# Reading a nanobody interface with a helix-turn-helix regulator

The target is a helix-turn-helix transcriptional regulator from Hymenobacter, or possibly one domain of it. The nanobody's site is a largely hydrophobic patch of helices, bordered by a proline-rich loop and a few charged side chains.

Target sequence: MSEPTPPTLAAQFAQRLLERDAPPPPPSQELEAVLDRIQAWLLPPGGTRDTRTHRRQARMLVALMQHPERSTEQLTAASGLEWRAGSRMSLVLFERGLTHRERRGRYFYHRLTRAAEDALLLVVAG

Starting nanobody sequence: EVQLVESGGGVVQPGGSLRLSCAASGFTLSDYYMYWYRQAAGIERELIARISRDGSAAYVDSVKGRFTISRDNSENTMYLQMNSLRAEDTGLYYCAKLDFNGAGRKFEIIWGQGTLVTVSS

Backbone model:
Amino acid sequence: MSEPTPPTLAAQFAQRLLERDAPPPPPSQELEAVLDRIQAWLLPPGGTRDTRTHRRQARMLVALMQHPERSTEQLTAASGLEWRAGSRMSLVLFERGLTHRERRGRYFYHRLTRAAEDALLLVVAG
Amino acid sequence: EVQLVESGGGVVQPGGSLRLSCAASGFTLSDYYMYWYRQAAGIERELIARISRDGSAAYVDSVKGRFTISRDNSENTMYLQMNSLRAEDTGLYYCAKLDFNGAGRKFEIIWGQGTLVTVSS
């Protein structure tokens, strides 16, 4: 039976230097990775993660990043909630200072607050 | 009381460098997402950089490659290293805590008083 040849010291050293000098990979822009970052951002300092609730809020926020204005029905669909729970969660986003809402006839329409836009831009990018 | 105090602003020539400091008191800076904003005369404050709780940084395109955000947790202080300064970088620079409050229920922003950066020949 043969044993693998161990790398020479020169090869080990060269590899360590290459790894040290490699730039970090850019953050993923796949939807699930973006949702992971937003979900983590929504947690308070030192708080216990509620992954399901914060994931649904993150999906609503992504929908508002994709289009500047959404009806409650559109946010509900983005979150995967039924209409009553989605309506309640859209109100939670407003109460947390993440969105503005405006009544137009019998419908509410939602937009991100300027502070939320600023924060989310760099949460998504990084 | 939560406070943010910026310092390190001044007058520099184009191409010059400055390092701004943001001293935090009343909270542990590394527990929160922290930001730098700047404001030129007659314009709304604009976001320029963020450092996350784990220390990772992100920048808007206009400063990427020229500015570096960092922090020193032992001094509870955040920094902005500004290189290759341009006239358009002139303005008041603010650090900001832009995160959920201690109760975790409301997203809010707390500002420092600002430090002036003037880039002129």
């Amino acid at each position: 039976m043969s044993e693998p040849t161990p790398p020479t010291l020169a090869a080990q050293f060269a590899q360590r230097l290459l790894e040290r000098d490699a730039p970090p990979p850019p953050p993923s822009q796949e939807l699930e990775a973006v949702l992971d970052r937003i979900q983590a951002w929504l947690l308070p300092p030192g708080g216990t993660r509620d992954t399901r609730t914060h994931r649904r809020q993150a999906r609503m926020l992504v929908a508002l990043m994709q289009h500047p204005e959404r009806s409650t029905e559109q946010l509900t669909a983005a979150s995967g909630l039924e209409w009553r729970a989605g309506s309640r969660m859209s109100l939670v986003l407003f109460e947390r200072g993440l969105t503005h809402r405006e009544r137009r006839g019998r419908y509410f329409y939602h937009r991100l607050t300027r502070a939320a836009e600023d924060a989310l831009l760099l949460v998504v990018a990084g | 009381e939560v406070q943010l105090v910026e310092s390190g602003g001044g007058v520099v020539q184009p191409g010059g460098s400055l390092r701004l400091s943001c001293a935090a008191s009343g909270f542990t800076l590394s527990d929160y997402y922290m930001y730098w904003y700047r404001q030129a005369a007659g314009i709304e404050r604009e976001l320029i950089a963020r450092i996350s709780r784990d220390g990772s940084a992100a920048y808007v395109d206009s400063v990427k490659g020229r500015f570096t955000i960092s922090r020193d947790n032992s001094e509870n202080t955040m920094y902005l290293q500004m290189n290759s300064l341009r006239a358009e970088d002139t303005g008041l620079y603010y650090c900001a805590k832009l995160d959920f409050n201690g109760a975790g229920r409301k997203f809010e922003i707390i500002w420092g008083q600002g430090t002036l950066v003037t880039v002129s020949s």

All structures and binding outcomes here are predictions, with no measured affinities behind them. Numbering runs sequentially along each chain and follows no antibody scheme.

At the start, the binder's CDR1 and CDR2 loops meet the target stretch from W41 to P45. CDR3 lies against target W41, R96 and L98, while framework and CDR2 residues cover target D118 and L122. Each design is compared with the parent sequence, meaning the best one so far. Edits always refer to the binder.

## CDR2 and CDR3 against the target

What happens with R50Q/D99I? In CDR2, R50 rests against target L122 and hydrogen-bonds to its backbone. D99, in CDR3, has no consistent partner on the target.

Result: Computed binding goes down sharply, and the binder can no longer be placed reliably. Glutamine may be too short to replace the arginine, or isoleucine may disturb CDR3, but the paired edits cannot be judged separately.

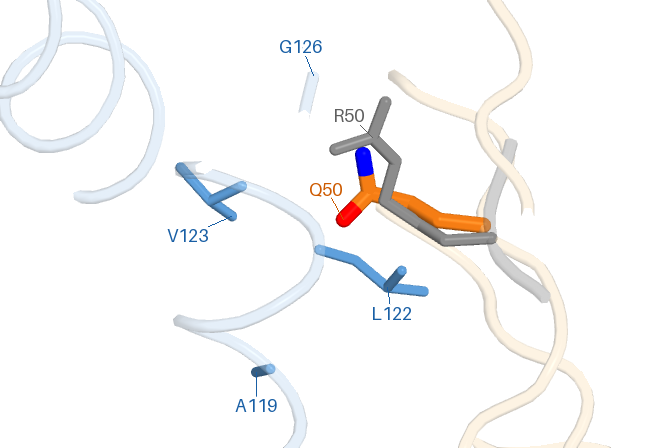
R50Q is shown near target A119, L122, V123 and G126, with the old side chain in gray, the new one in orange and target residues in blue. Each close-up shows one of several predicted models, with close polar atoms joined by dashes; the text follows the consensus of the predictions, so the two can differ.

How does G104I fare? This CDR3 glycine makes a hydrogen bond from its backbone to target R96.

Result: The design is expected to be a much weaker binder, with no dependable docking arrangement. Glycine allows backbone shapes that a branched residue resists, and the loop probably needs one of them.

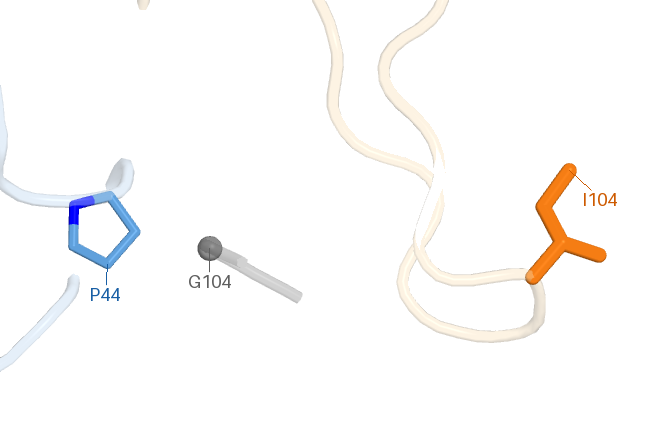
G104I is laid onto the parent's pose, with target P44 drawn.

What does L98Y do? The binder's L98, in CDR3, only grazes target A115 and A119.

Result: Computed binding is essentially unchanged, so the parent sequence stays. The tyrosine sits against both alanines, and binder Y35 gains a hydrogen bond to the backbone of target A119. The cost of fitting a larger ring may offset these added contacts.

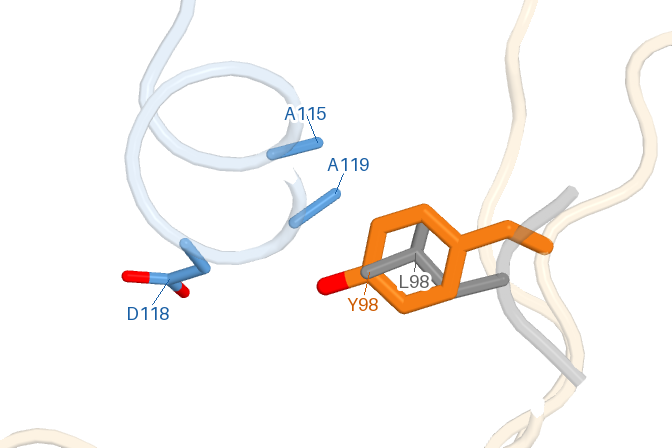
L98Y appears beside target A115, D118 and A119.

## Along the target's proline-rich loop

What follows from Y32V/R105E? Y32 in CDR1 leans on target P45, while R105 in CDR3 brushes target E95 and R96.

Result: The modelled interface improves, and this design becomes the parent sequence. V32 makes no lasting contact and E105 stays peripheral, but binder R53 now lies against target P44 and P45 and hydrogen-bonds to the backbone of W41. Removing the tyrosine may make room for R53, and glutamate may suit the positive charge of target R96. Either edit could be responsible.

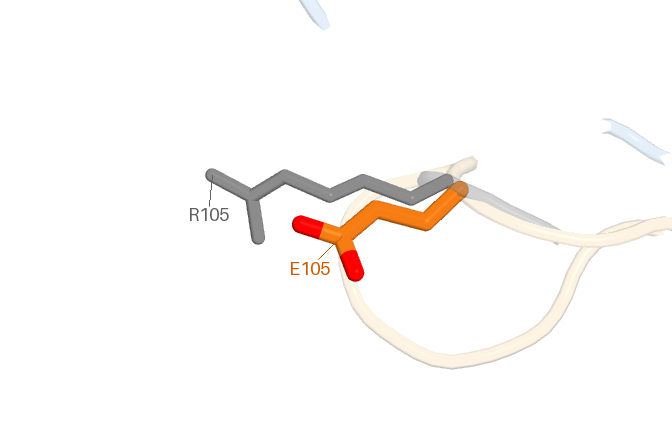
R105E is shown, with no target residue near enough to draw.

How does the interface respond to R53Y? The arginine holds the contacts just described, with target P44, P45 and the backbone of W41.

Result: The modelled interaction gets far weaker. Tyrosine keeps only the P45 contact, and binder G104 loses its hydrogen bond to target R96. A rigid ring seems unable to copy arginine, whose flexible chain can follow the prolines while its tip donates a hydrogen bond.

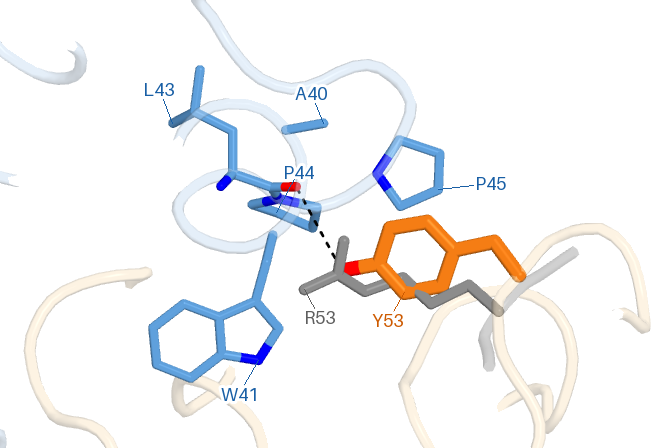
R53Y is shown with target A40, W41, L43, P44 and P45.

## Beside target L122

What is the effect of A58V? The methyl group of this CDR2 alanine touches target L122.

Result: Computed binding goes down. Valine still meets L122, and binder Y35 and L98 gain contacts with target L122 and A119 respectively. However, binder R53 loses its hydrogen bond to target W41, which suggests that the extra bulk shifts how CDR2 sits.

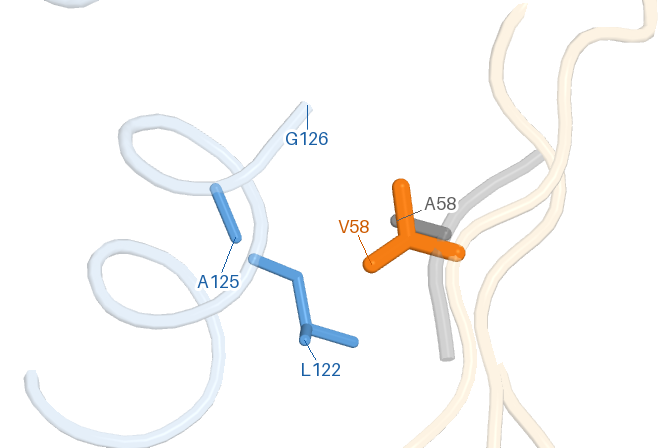
A58V is shown next to target L122, A125 and G126.

And Y59W, one position along? The tyrosine makes only glancing contact with target L122.

Result: The modelled interaction holds about level, and the edit is not kept. Tryptophan is just as marginal against L122, while binder R53 loses contact with target P44. This position probably lies too far out for a larger ring to help.

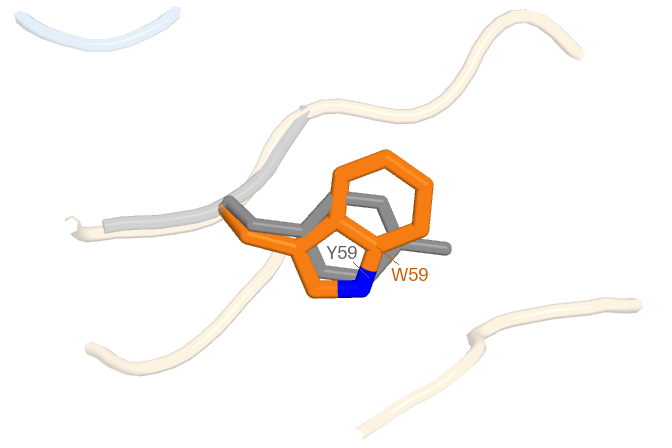
Y59W is shown, with no target residue within drawing range.

## Around target W41 and R96

What does F107M change? This CDR3 phenylalanine nestles among target W41, L98, A115, A116 and A119, and its backbone hydrogen-bonds to that of R96.

Result: Computed binding stays about the same, and the parent sequence keeps F107. Methionine preserves everything except the A119 contact, and binder K106 now meets target R96. The pocket appears to accept a hydrophobic side chain without an aromatic ring.

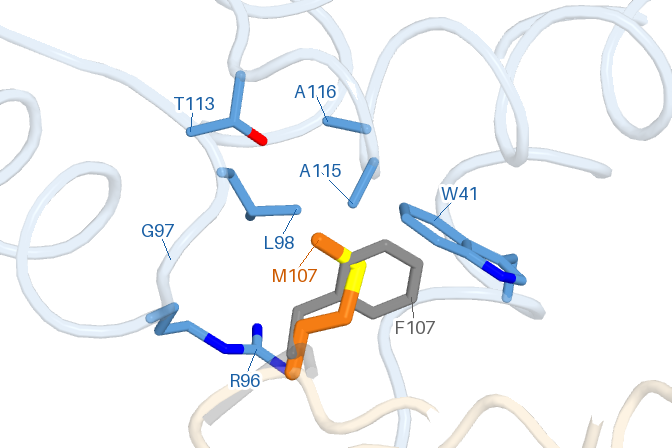
F107M is shown among target W41, R96, G97, L98, A115 and A116.

Where does D31Y/R53M lead? D31 in CDR1 skims target P45, and R53 spans target P44 and P45 while bonding to the W41 backbone.

Result: The modelled interface deteriorates severely, leaving the binder's position uncertain. Methionine has arginine's flexibility but cannot donate a side-chain hydrogen bond. That is a plausible cause, although D31Y may contribute.

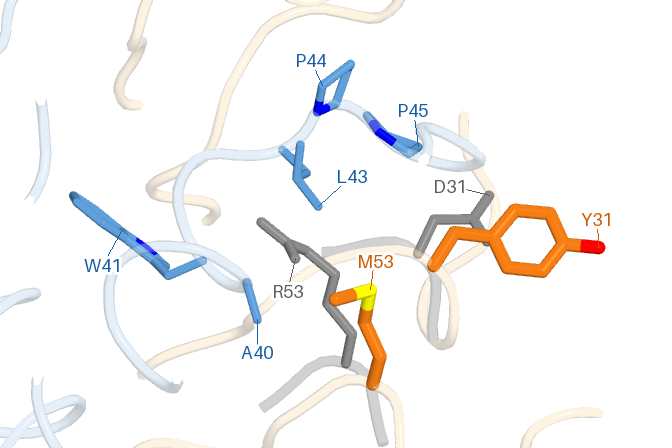
R53M and D31Y are shown with target A40, W41, L43, P44 and P45.

What about Y33M? The ring of this CDR1 tyrosine lies against target W41.

Result: A far weaker binder is expected, and no reliable complex emerges. A flat aromatic ring probably supports the tryptophan in a way that a slender, mobile methionine cannot.

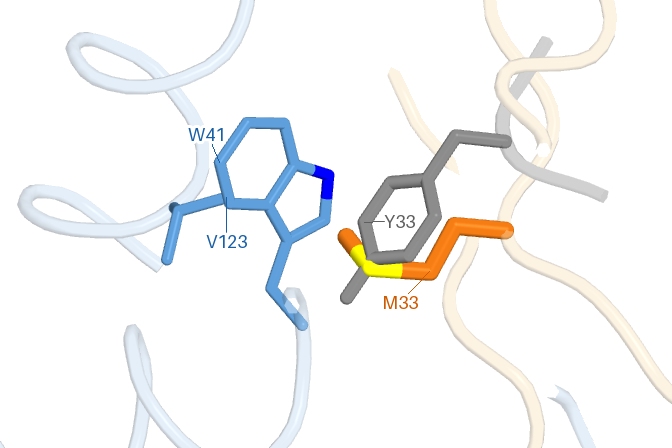
Y33M appears beside target W41 and V123.

How does D99I/G104Q compare? In the current parent sequence, D99 lightly touches target P44, and the G104 backbone bonds to target R96.

Result: Computed binding drops steeply, with no trustworthy placement. Both designs that replace G104 fare badly, consistent with a need for glycine. The same is true of both designs carrying D99I, however, so the aspartate may also help shape CDR3.

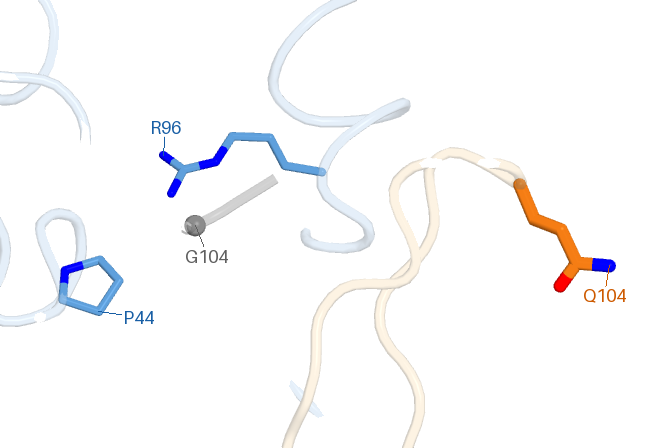
G104Q is laid onto the parent's pose, near target P44 and R96.

What comes of F100N? This CDR3 phenylalanine contacts target W41, L42, P44, R96 and L98.

Result: The modelled interaction becomes much weaker. Asparagine merely grazes target P44 and P45, and binder R53 loses its hold on W41 and both prolines, although binder K106 gains contact with target G97. The small polar side chain likely leaves a hydrophobic hollow unfilled, loosening the neighbouring contacts too.

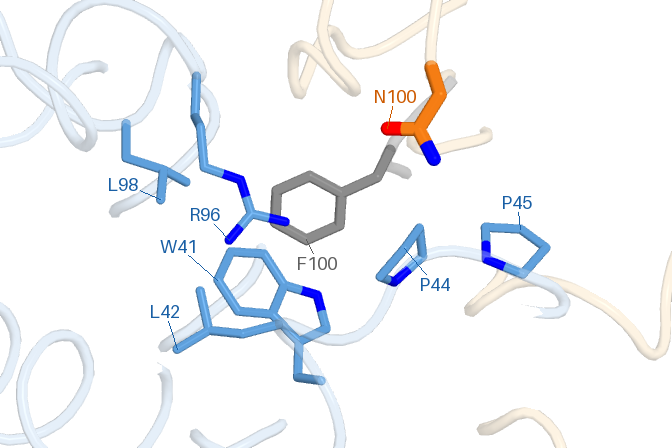
F100N is shown with target W41, L42, P44, P45, R96 and L98.

What if the edits are R53K/F100N? In the parent sequence, R53 and F100 both reach target W41 and P44, among their other contacts.

Result: Computed binding falls far below that of the parent sequence, and the docking is unresolved. F100N alone already causes a large loss, so this design says little about lysine as a substitute for arginine.

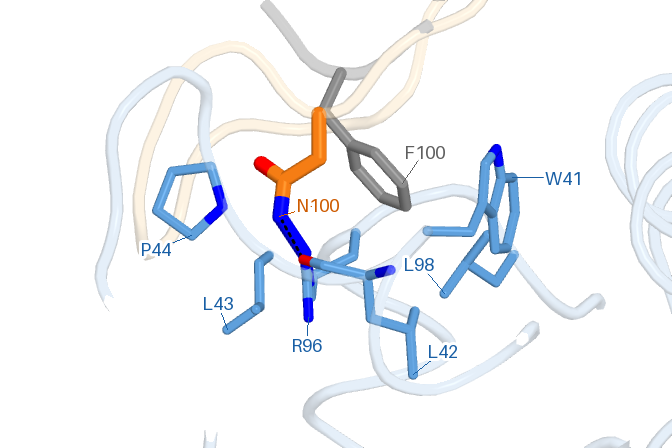
F100N, from the paired design, is shown with target W41, L42, L43, P44, R96 and L98.

## The flanks of CDR2 and CDR3

What does A57P do? This CDR2 alanine has no persistent contact with the target.

Result: Computed binding goes up, and A57P joins the parent sequence. Proline has no steady target partner either, so contacts do not explain the gain. Its ring restricts the backbone and may hold CDR2 in a suitable shape.

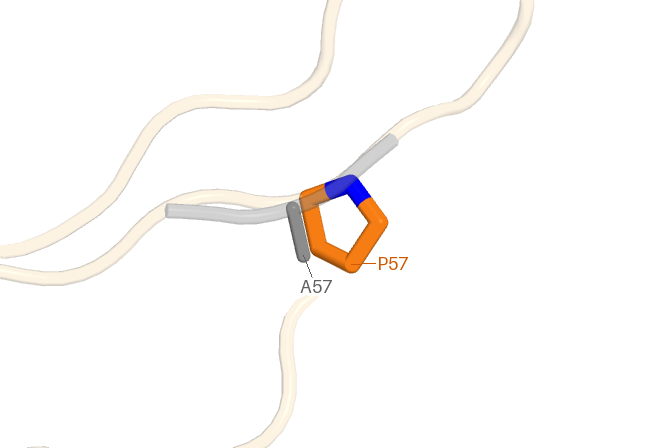
A57P is shown, with no target residue close enough to include.

How does R53W/K106W turn out? R53 still engages target W41, P44 and P45, while K106 sits at the fringe of target E95, R96 and G97.

Result: The modelled interface deteriorates greatly, and no convincing bound arrangement remains. The loss fits the other designs that replace R53, although either bulky tryptophan could be at fault.

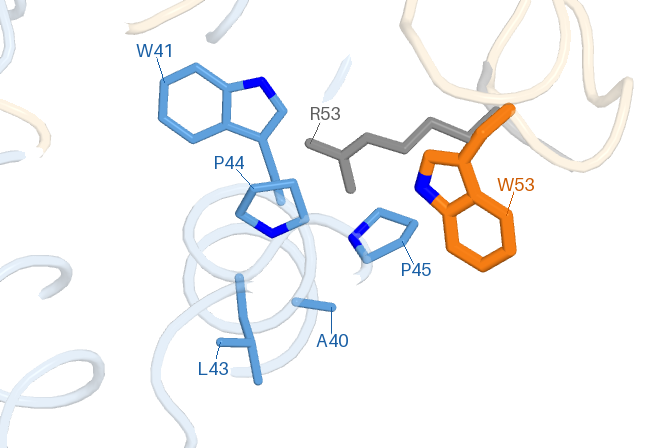
R53W is laid onto the parent's pose, with target A40, W41, L43, P44 and P45.

What happens with F107L? The phenylalanine occupies the pocket lined by target W41, L98, A115, A116 and A119, with its backbone bonded to R96.

Result: This design is expected to be a stronger binder and becomes the parent sequence. Leucine keeps the backbone bond and all the pocket contacts but A119, which binder L98 now covers. Binder K106 also settles against target R96. Methionine makes the same direct contacts without a gain, so leucine's compact, branched shape may fit better, though the methionine design also lacks P57.

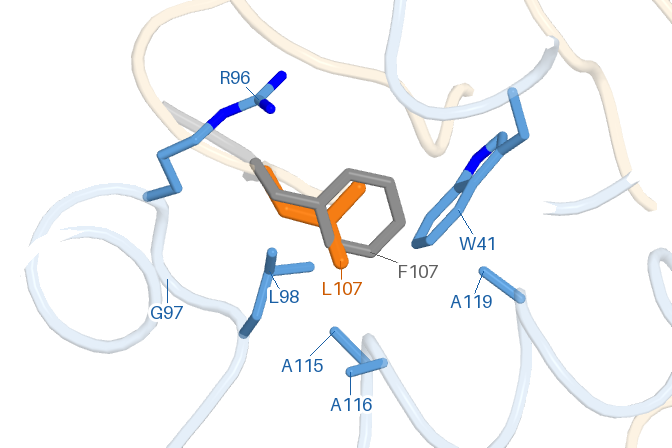
F107L is shown among target W41, R96, G97, L98, A115, A116 and A119.

## The interface as a whole

The best design carries Y32V/A57P/R105E/F107L, and its computed binding is far stronger than that of the starting nanobody.

Final sequence: EVQLVESGGGVVQPGGSLRLSCAASGFTLSDVYMYWYRQAAGIERELIARISRDGSPAYVDSVKGRFTISRDNSENTMYLQMNSLRAEDTGLYYCAKLDFNGAGEKLEIIWGQGTLVTVSS

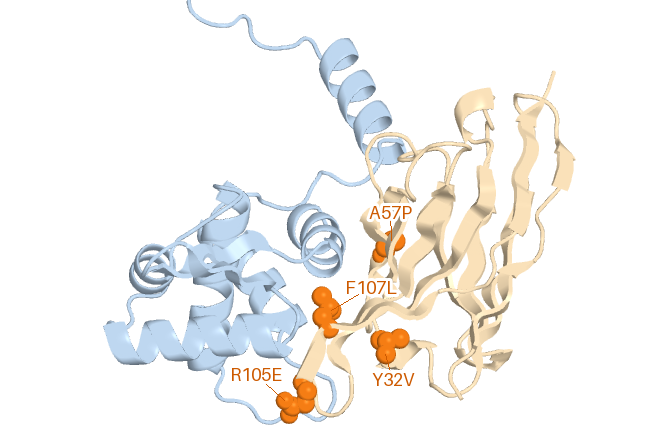
The whole final complex is shown with the target in pale blue, the binder in pale orange and the side chains that differ from the start as orange spheres.

The predictions favor a binder that surrounds target W41 and L98 with hydrophobic side chains: aromatic rings at binder positions 33 and 100, and leucine at 107, where phenylalanine and methionine are also tolerated. They also favor hydrogen bonds around this core. Binder R53 reaches the backbone of target W41 and L43, while the backbones of binder G104 and L107 bond to target R96.

Along the target helix from R114 to L122, binder Y35 and L98 cover A119, Y37 hydrogen-bonds to D118, and E44 forms a salt bridge with R114. Binder L47, R50 and A58 gather around target L122. Most of these roles rest on the modelled structure alone, but at position 58 alanine is preferred to valine. Away from direct contact, the predictions favor proline at 57 and the pairing of V32 with E105.

They argue against a small polar residue at 100, methionine at 33, and replacing R53 or G104, with less certain warnings about R50 and D99. Larger rings at binder positions 59 and 98 bring no predicted benefit, so a well-fitted core and suitably shaped loops appear to matter more than added bulk.